The target was a PadR family transcriptional regulator from Armatimonadota, possibly a single domain of it: MIRYLRACCIVRERDNEMAFRSDLDAVLLGALADGPLHGYAIVKSLQKNSNGLLRLGEGQLYPALHKLEQVGFVTATWDQQEGKPSRRIYRLTQAGRDELERQRTTWLKFVKSINSVLKTQ

The starting binder was a nanobody: QVQLQESGGGLVQPGGSLRLSCIASGRTSSIFEVGWFRQVPGKERTFVSGIYVGDGKTYYVNSVKGRFTISRDRAKNTVYLQMNSLKPEDTAVYYCAALDARSLEIYWGQGTQVTVSS

Modelled complex:
Amino acid sequence: MIRYLRACCIVRERDNEMAFRSDLDAVLLGALADGPLHGYAIVKSLQKNSNGLLRLGEGQLYPALHKLEQVGFVTATWDQQEGKPSRRIYRLTQAGRDELERQRTTWLKFVKSINSVLKTQ
Amino acid sequence: QVQLQESGGGLVQPGGSLRLSCIASGRTSSIFEVGWFRQVPGKERTFVSGIYVGDGKTYYVNSVKGRFTISRDRAKNTVYLQMNSLKPEDTAVYYCAALDARSLEIYWGQGTQVTVSS
């Protein structure tokens, strides 16, 4: 299921190191749209909001978030509170919010085109 | 599971230097990031420095920039904190922490005492 969805959603993957890429980057930005989350909460949010259809591969989360941090779309902090597990907290920057909106617009145009071809509207 | 062991703490005069070591063992292949923290009795543990294992990028809290250097020896599964120009306010128990990309958990060492006094 998840591999079919990734293949279906590809407009074209880019090989540029600095270019924003793939549905994984967009869904991570989307998971952070409503506020900062730690890594486990991001995974749970994606699973819940997609009814289990979106699952990250093991070990993919933090490298993907770090890439988004390097291009300036998210920031990361260490959060430590007494009596609670330590957490690595991620949040969108303004540039990340702007990129999320661009990704939403691009996705909607793509989906509309695909729906027209598949005659699902 | 990951086990971390700190070493290299001790007593040093102001202006002196120490090098802390954090040796990782167990399932270490998916460690994504290692950080150093410190804690003064009666206060919360605070961040000092971090290193991303994959690309080696480092970062520091402002109070230690220019004095402390975090580094990694991949062959020994060890992260170091070189502490120069030590001040009495650097006195604390120092802990290392590892963020594991597979379990999404943070593992902690037992700590090593650093004391800076005349």

The site combined a helical surface, including target Tyr40, Tyr62, His66 and Glu69, with strands carrying Trp78 and Arg88 and their neighbouring loops. Residues are numbered sequentially along each chain, not by an antibody convention. All structures and binding effects described here were computed, not measured.

Round 1 put methionine in place of the binder's Leu99, a CDR3 residue packed against target Tyr62 and Arg88. Given this mutation, the model expected greatly diminished binding. No reliable pose emerged. Methionine is also hydrophobic, so the position probably depended on leucine's particular branched shape.

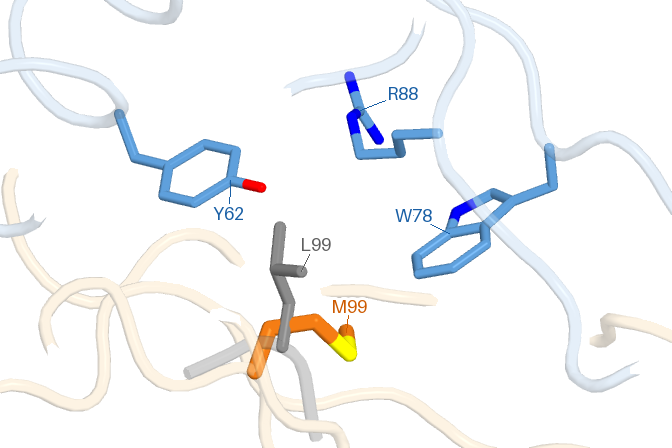
Methionine in place of Leu99 near Tyr62, Trp78 and Arg88, with the old side chain gray, the new one orange and target residues blue. Each close-up shows one of several predicted models, with close polar atoms joined by dashes; the text follows the consensus of the predictions, so the two can differ.

Round 2 tried tyrosine in place of CDR3's Ala101, which only grazed target Gly59 and Tyr62. The model suggested that this severely hindered recognition. The binder could not be placed with confidence, perhaps because an aromatic ring needed more room than the methyl group had occupied.

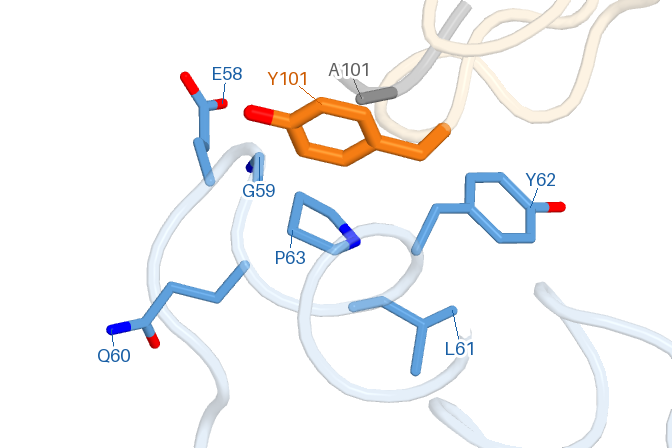
Tyrosine in place of Ala101, with target residues Glu58 through Pro63.

Round 3 combined tyrosine in place of Phe32 with arginine in place of Tyr52. In CDR1, Phe32 lay against target Tyr62, Pro63 and His66; in CDR2, Tyr52 rested on His66 and hydrogen-bonded to Glu69 and Arg88. The predicted consequence was much weaker binding. The pose was uncertain. An added hydroxyl at 32 or a positive charge near target Arg88 could each have been responsible.

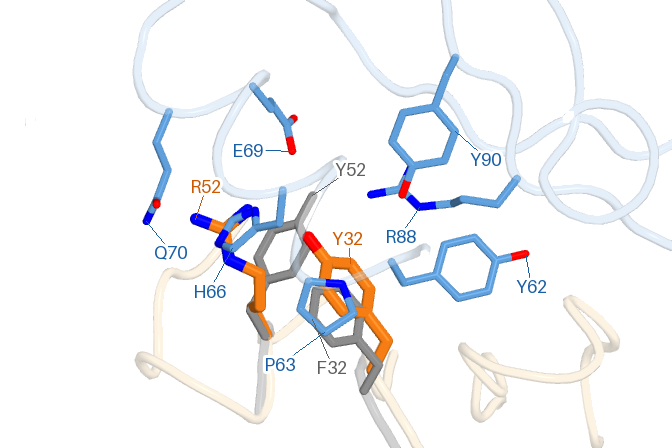
Tyrosine in place of Phe32 and arginine in place of Tyr52, with target Tyr62, His66, Glu69 and Arg88.

Round 4 placed histidine at Phe32, on that same helical patch, and methionine in place of CDR3's Leu104, which touched target Tyr40, Leu61 and Tyr62. With both mutations, the complex was predicted to be more stable, and this became the best design so far. His32 kept phenylalanine's partners, while Met104 exchanged Leu61 for Val43. In the binder's framework, Glu44 moved away from the like-charged target Glu82, Phe37 reached Pro85, and Arg45 formed a backbone hydrogen bond with Gly83, although Trp108 left Ser86. Methionine's flexible reach may have helped, but neither mutation was tested alone.

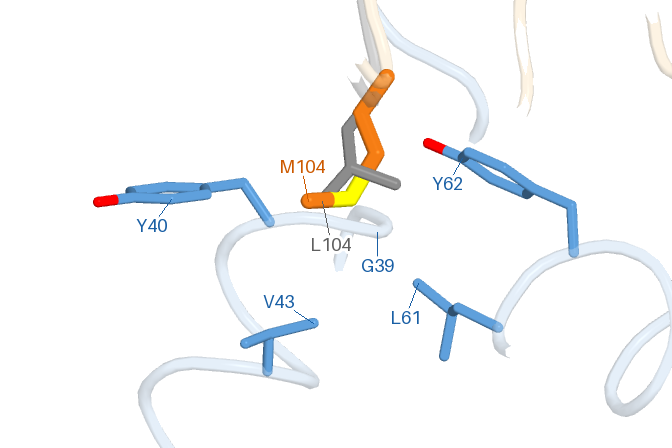
Methionine in place of Leu104, with target Tyr40, Val43, Leu61 and Tyr62.

Round 5, building on His32 and Met104, introduced phenylalanine in place of Glu33 and leucine in place of Tyr52. CDR1's Glu33 lay on target Trp78 and formed a salt bridge with Arg88, which Tyr52 also hydrogen-bonded. Given this pair, the model expected far poorer binding. It found no convincing arrangement, plausibly because neither greasy replacement could satisfy the arginine's charged group.

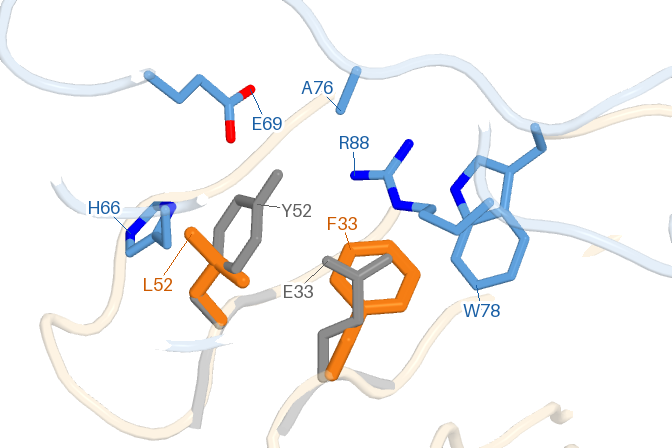
Leucine in place of Tyr52 and phenylalanine in place of Glu33, with target His66, Glu69, Trp78 and Arg88.

Round 6 used threonine in place of Ile106, a CDR3 residue touching target Trp78, Ser86 and Arg87. The model suggested that this enhanced recognition, and the variant became the best design so far. Thr106 touched only Trp78, but the binder's Tyr59 now packed on target Arg88 and its Trp108 returned to Ser86. The framework's recent contacts with Gly83 and Pro85 disappeared. A smaller, more polar side chain may have let neighbouring residues settle better.

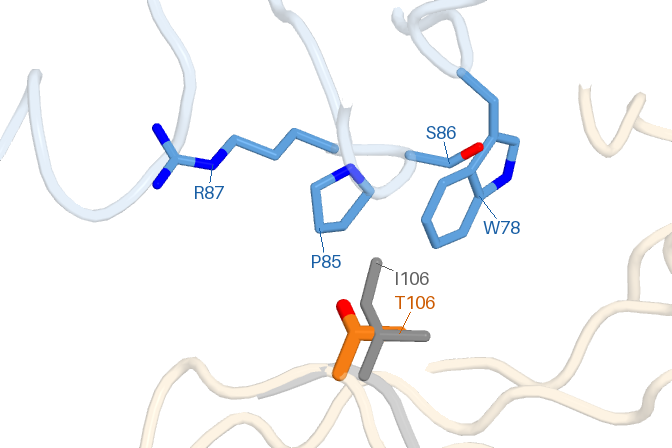
Threonine in place of Ile106, with target Trp78, Pro85, Ser86 and Arg87.

Round 7, with Thr106 also carried forward, tested phenylalanine in place of CDR3's Asp100, which scarcely reached target Tyr62. The predicted consequence was sharply weakened binding. No dependable pose was found. So marginal a contact did not explain the loss; aspartate may instead have supported the loop's shape.

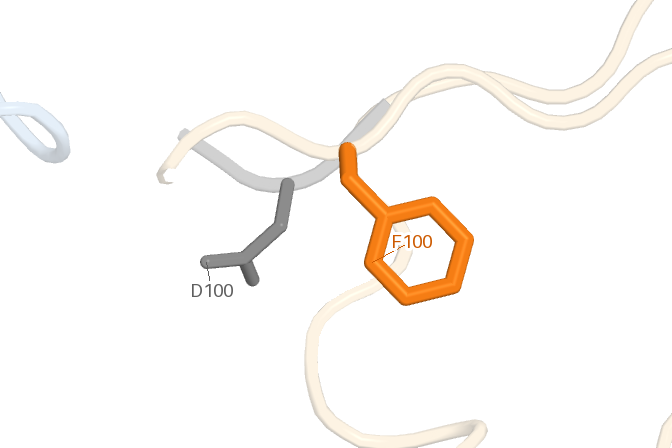
Phenylalanine in place of Asp100, with no target residue near enough to draw.

Round 8 put lysine in place of Tyr52, the binder's link to target His66, Glu69 and Arg88. With this mutation, the complex was expected to be far less stable. The binder adopted a different pose, where Lys52 formed a salt bridge with Glu69 and a hydrogen bond to the Ala76 backbone, but sat near the positive Arg88. The new bonds apparently could not offset that repulsion and the missing ring.

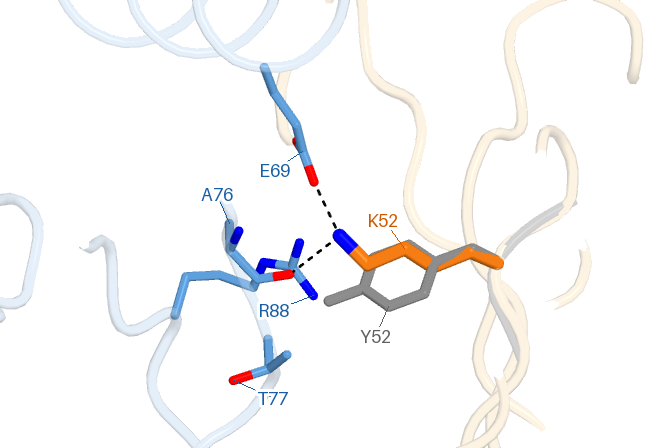
Lysine in place of Tyr52, with target Glu69, Ala76, Thr77 and Arg88.

Round 9 tried lysine in place of CDR3's Arg102, which packed against target Glu58 and formed a salt bridge with it. Given this mutation, the model expected essentially unaltered binding, and arginine was retained. Lys102 kept the packing without the bridge, while the binder's Trp108 gained contact with target Pro85. The bridge therefore seemed dispensable.

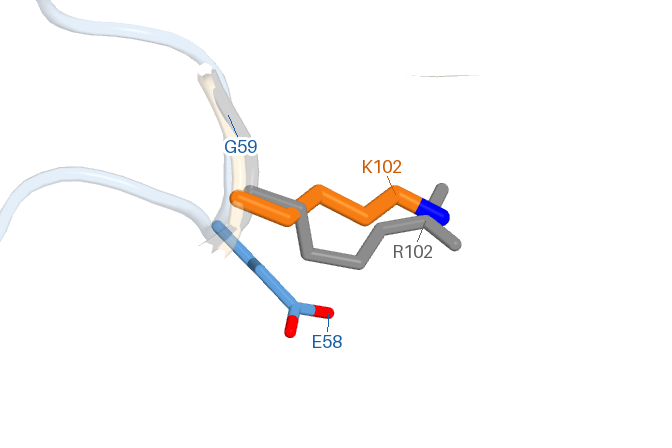
Lysine in place of Arg102, with target Glu58 and Gly59.

Round 10 paired histidine in place of Tyr52, beside target His66, Glu69 and Arg88, with glutamate in place of Ala101, which now rested on Gly59. The model suggested that together they badly hindered recognition. The binder's position was unresolved. Histidine may have been too short for tyrosine's hydrogen bonds, or glutamate too large or too acidic near target Glu58.

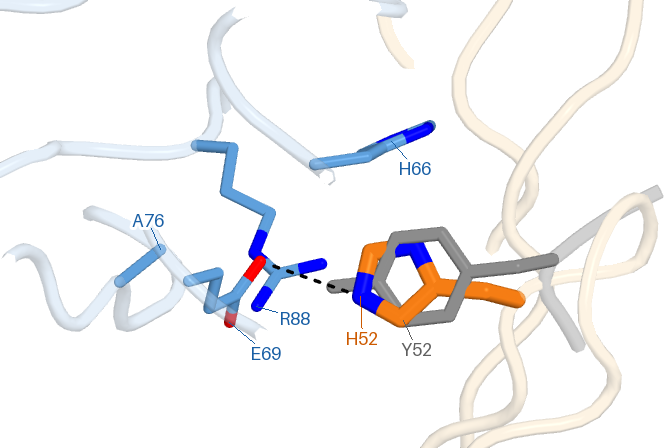
Histidine in place of Tyr52, with target His66, Glu69, Ala76 and Arg88.

Round 11 combined asparagine in place of the hydrogen-bonding Tyr52 with valine in place of Met104, which lay against target Tyr40, Val43 and Tyr62. The predicted consequence was a large loss of binding. No pose could be trusted. Both replacements were shorter and might have fallen short of their partners.

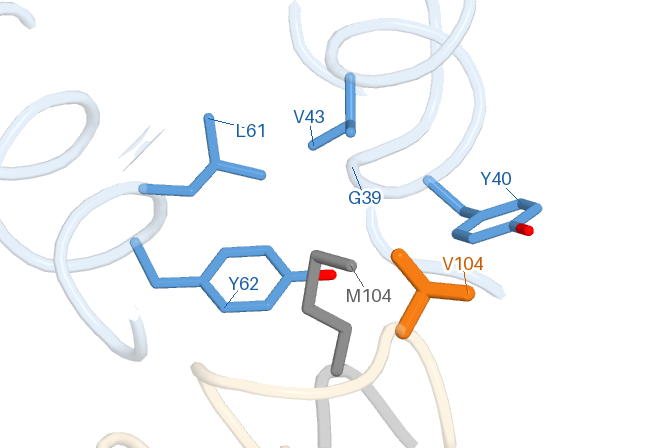
Valine in place of Met104, with target Tyr40, Val43, Leu61 and Tyr62.

Round 12 introduced aspartate in place of CDR2's Tyr59 and again lysine in place of Arg102, the partner of target Glu58. Tyr59 hydrogen-bonded to target Trp78 and Arg88 and packed on the latter. With both mutations, the complex was predicted to be much less stable. Asp59 made no lasting target contact, the binder's Glu33 lost its packing on Arg88, and Lys102 still touched Glu58. Since lysine alone had been neutral, losing Tyr59 was the likely cause.

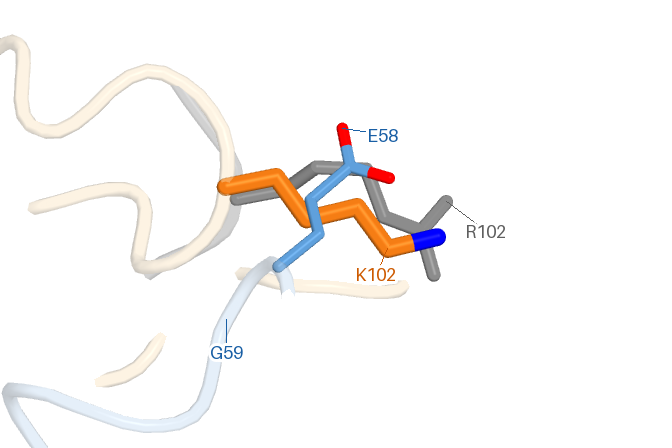
Lysine in place of Arg102, beside target Glu58 and Gly59.

Round 13 put arginine in place of Leu99, against target Tyr62 and Arg88, and glutamine in place of Asp100, which just brushed Tyr62. Given these mutations, the model expected severely diminished binding. It reached no clear pose. A positive charge beside target Arg88 was a plausible liability, though the change at 100 could also have contributed.

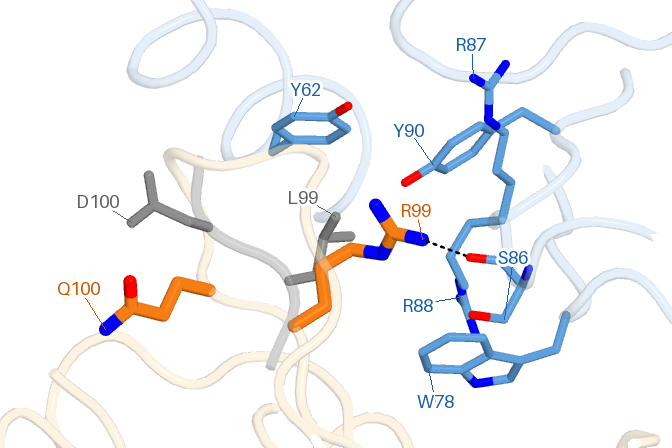
Arginine in place of Leu99 and glutamine in place of Asp100, with target Tyr62, Trp78 and Arg88.

Round 14 tested proline in place of Glu33, the salt-bridge partner of target Arg88, with arginine in place of CDR2's Lys57, which lightly touched Gln70. The model suggested that the pair strongly hindered recognition. The docking was uncertain. Proline removed the charge and constrained the backbone, making it the likelier cause, although it was not isolated.

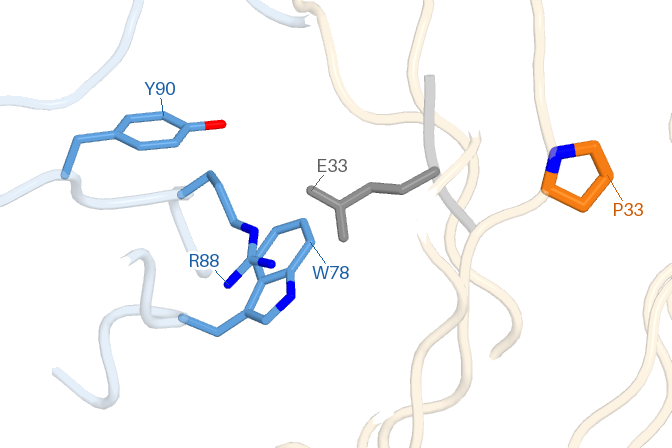
Proline in place of Glu33, with target Trp78, Arg88 and Tyr90.

Round 15 used asparagine alone in place of Tyr52, between target His66, Glu69 and Arg88. The predicted consequence was greatly weakened binding. No settled pose appeared. A short amide probably could not reproduce tyrosine's reach and ring packing, and this mutation alone could have accounted for round 11.

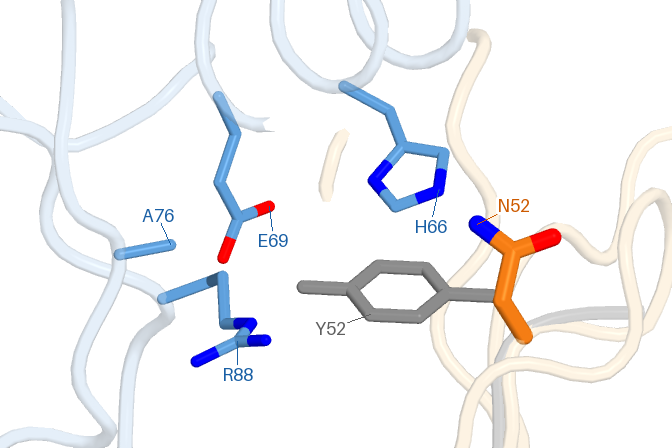
Asparagine in place of Tyr52, with target His66, Glu69, Ala76 and Arg88.

Round 16 tried asparagine in place of CDR2's Asp55, which hydrogen-bonded to target His66 and Gln70. With this mutation, the complex was expected to be far less stable. The model could not position the binder reliably. Size had hardly changed, so the carboxylate's charge or its paired acceptor oxygens probably mattered.

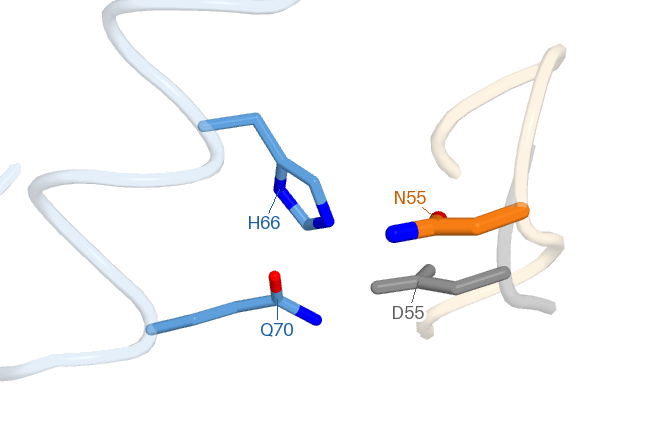
Asparagine in place of Asp55, with target His66 and Gln70.

Round 17 placed valine at Leu99, the binder's contact with target Tyr62 and Arg88. Given this mutation, the model expected diminished binding, a milder loss than with methionine. Val99 kept Tyr62 and touched Trp78 instead of Arg88, while the binder's Glu33 lost its packing on Trp78. Valine was branched but apparently too short to fill the same space.

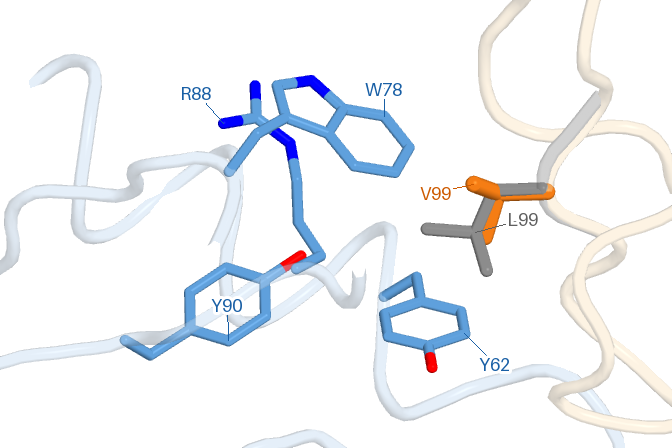
Valine in place of Leu99, with target Tyr62, Trp78, Arg88 and Tyr90.

Round 18 combined tyrosine in place of Asp55, the partner of target His66 and Gln70, with aspartate in place of Arg102, the partner of Glu58. The model suggested that this greatly hindered recognition. No credible pose resulted. One mutation removed an apparently important carboxylate and the other set an acid near Glu58; either might have sufficed.

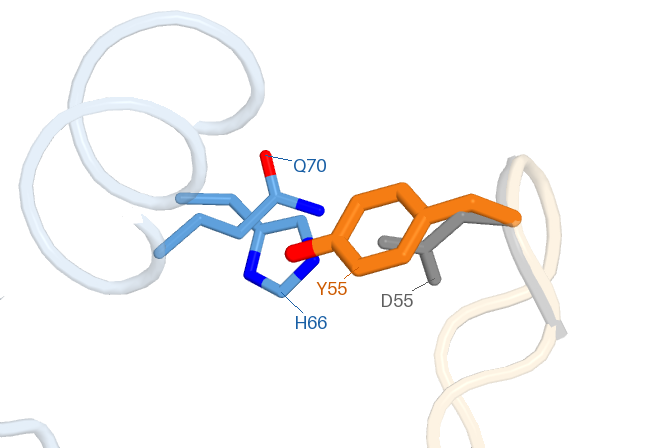
Tyrosine in place of Asp55, with target His66 and Gln70.

The best design overall came from round 6 and carried His32, Met104 and Thr106. It had a confidently modelled interface and was predicted to bind far better than the starting nanobody: QVQLQESGGGLVQPGGSLRLSCIASGRTSSIHEVGWFRQVPGKERTFVSGIYVGDGKTYYVNSVKGRFTISRDRAKNTVYLQMNSLKPEDTAVYYCAALDARSMETYWGQGTQVTVSS

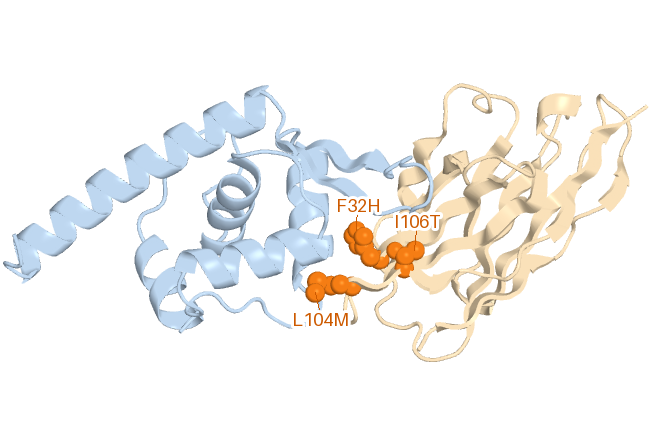
The whole final complex, with the target pale blue, the binder pale orange and side chains differing from the start as orange spheres.

Against this target, the predictions favored a binder that surrounded target Trp78 and Arg88 with an acid at 33, tyrosine at 59 and leucine at 99, supported on Trp78 by the framework's Phe37 and Phe47. Along the target helix bearing His66, Glu69 and Gln70, they favored tyrosine at 52 and aspartate at 55. Histidine at 32 and methionine at 104, supported only as a pair, covered the patch around target Tyr62, while small, polar threonine suited 106. Position 102 accepted either arginine or lysine, and alanine at 101 and aspartate at 100 were best left alone. The predictions argued against bulky rings at those two positions, new positive charge near target Arg88, and even conservative replacements of the binder's Asp55 or Leu99.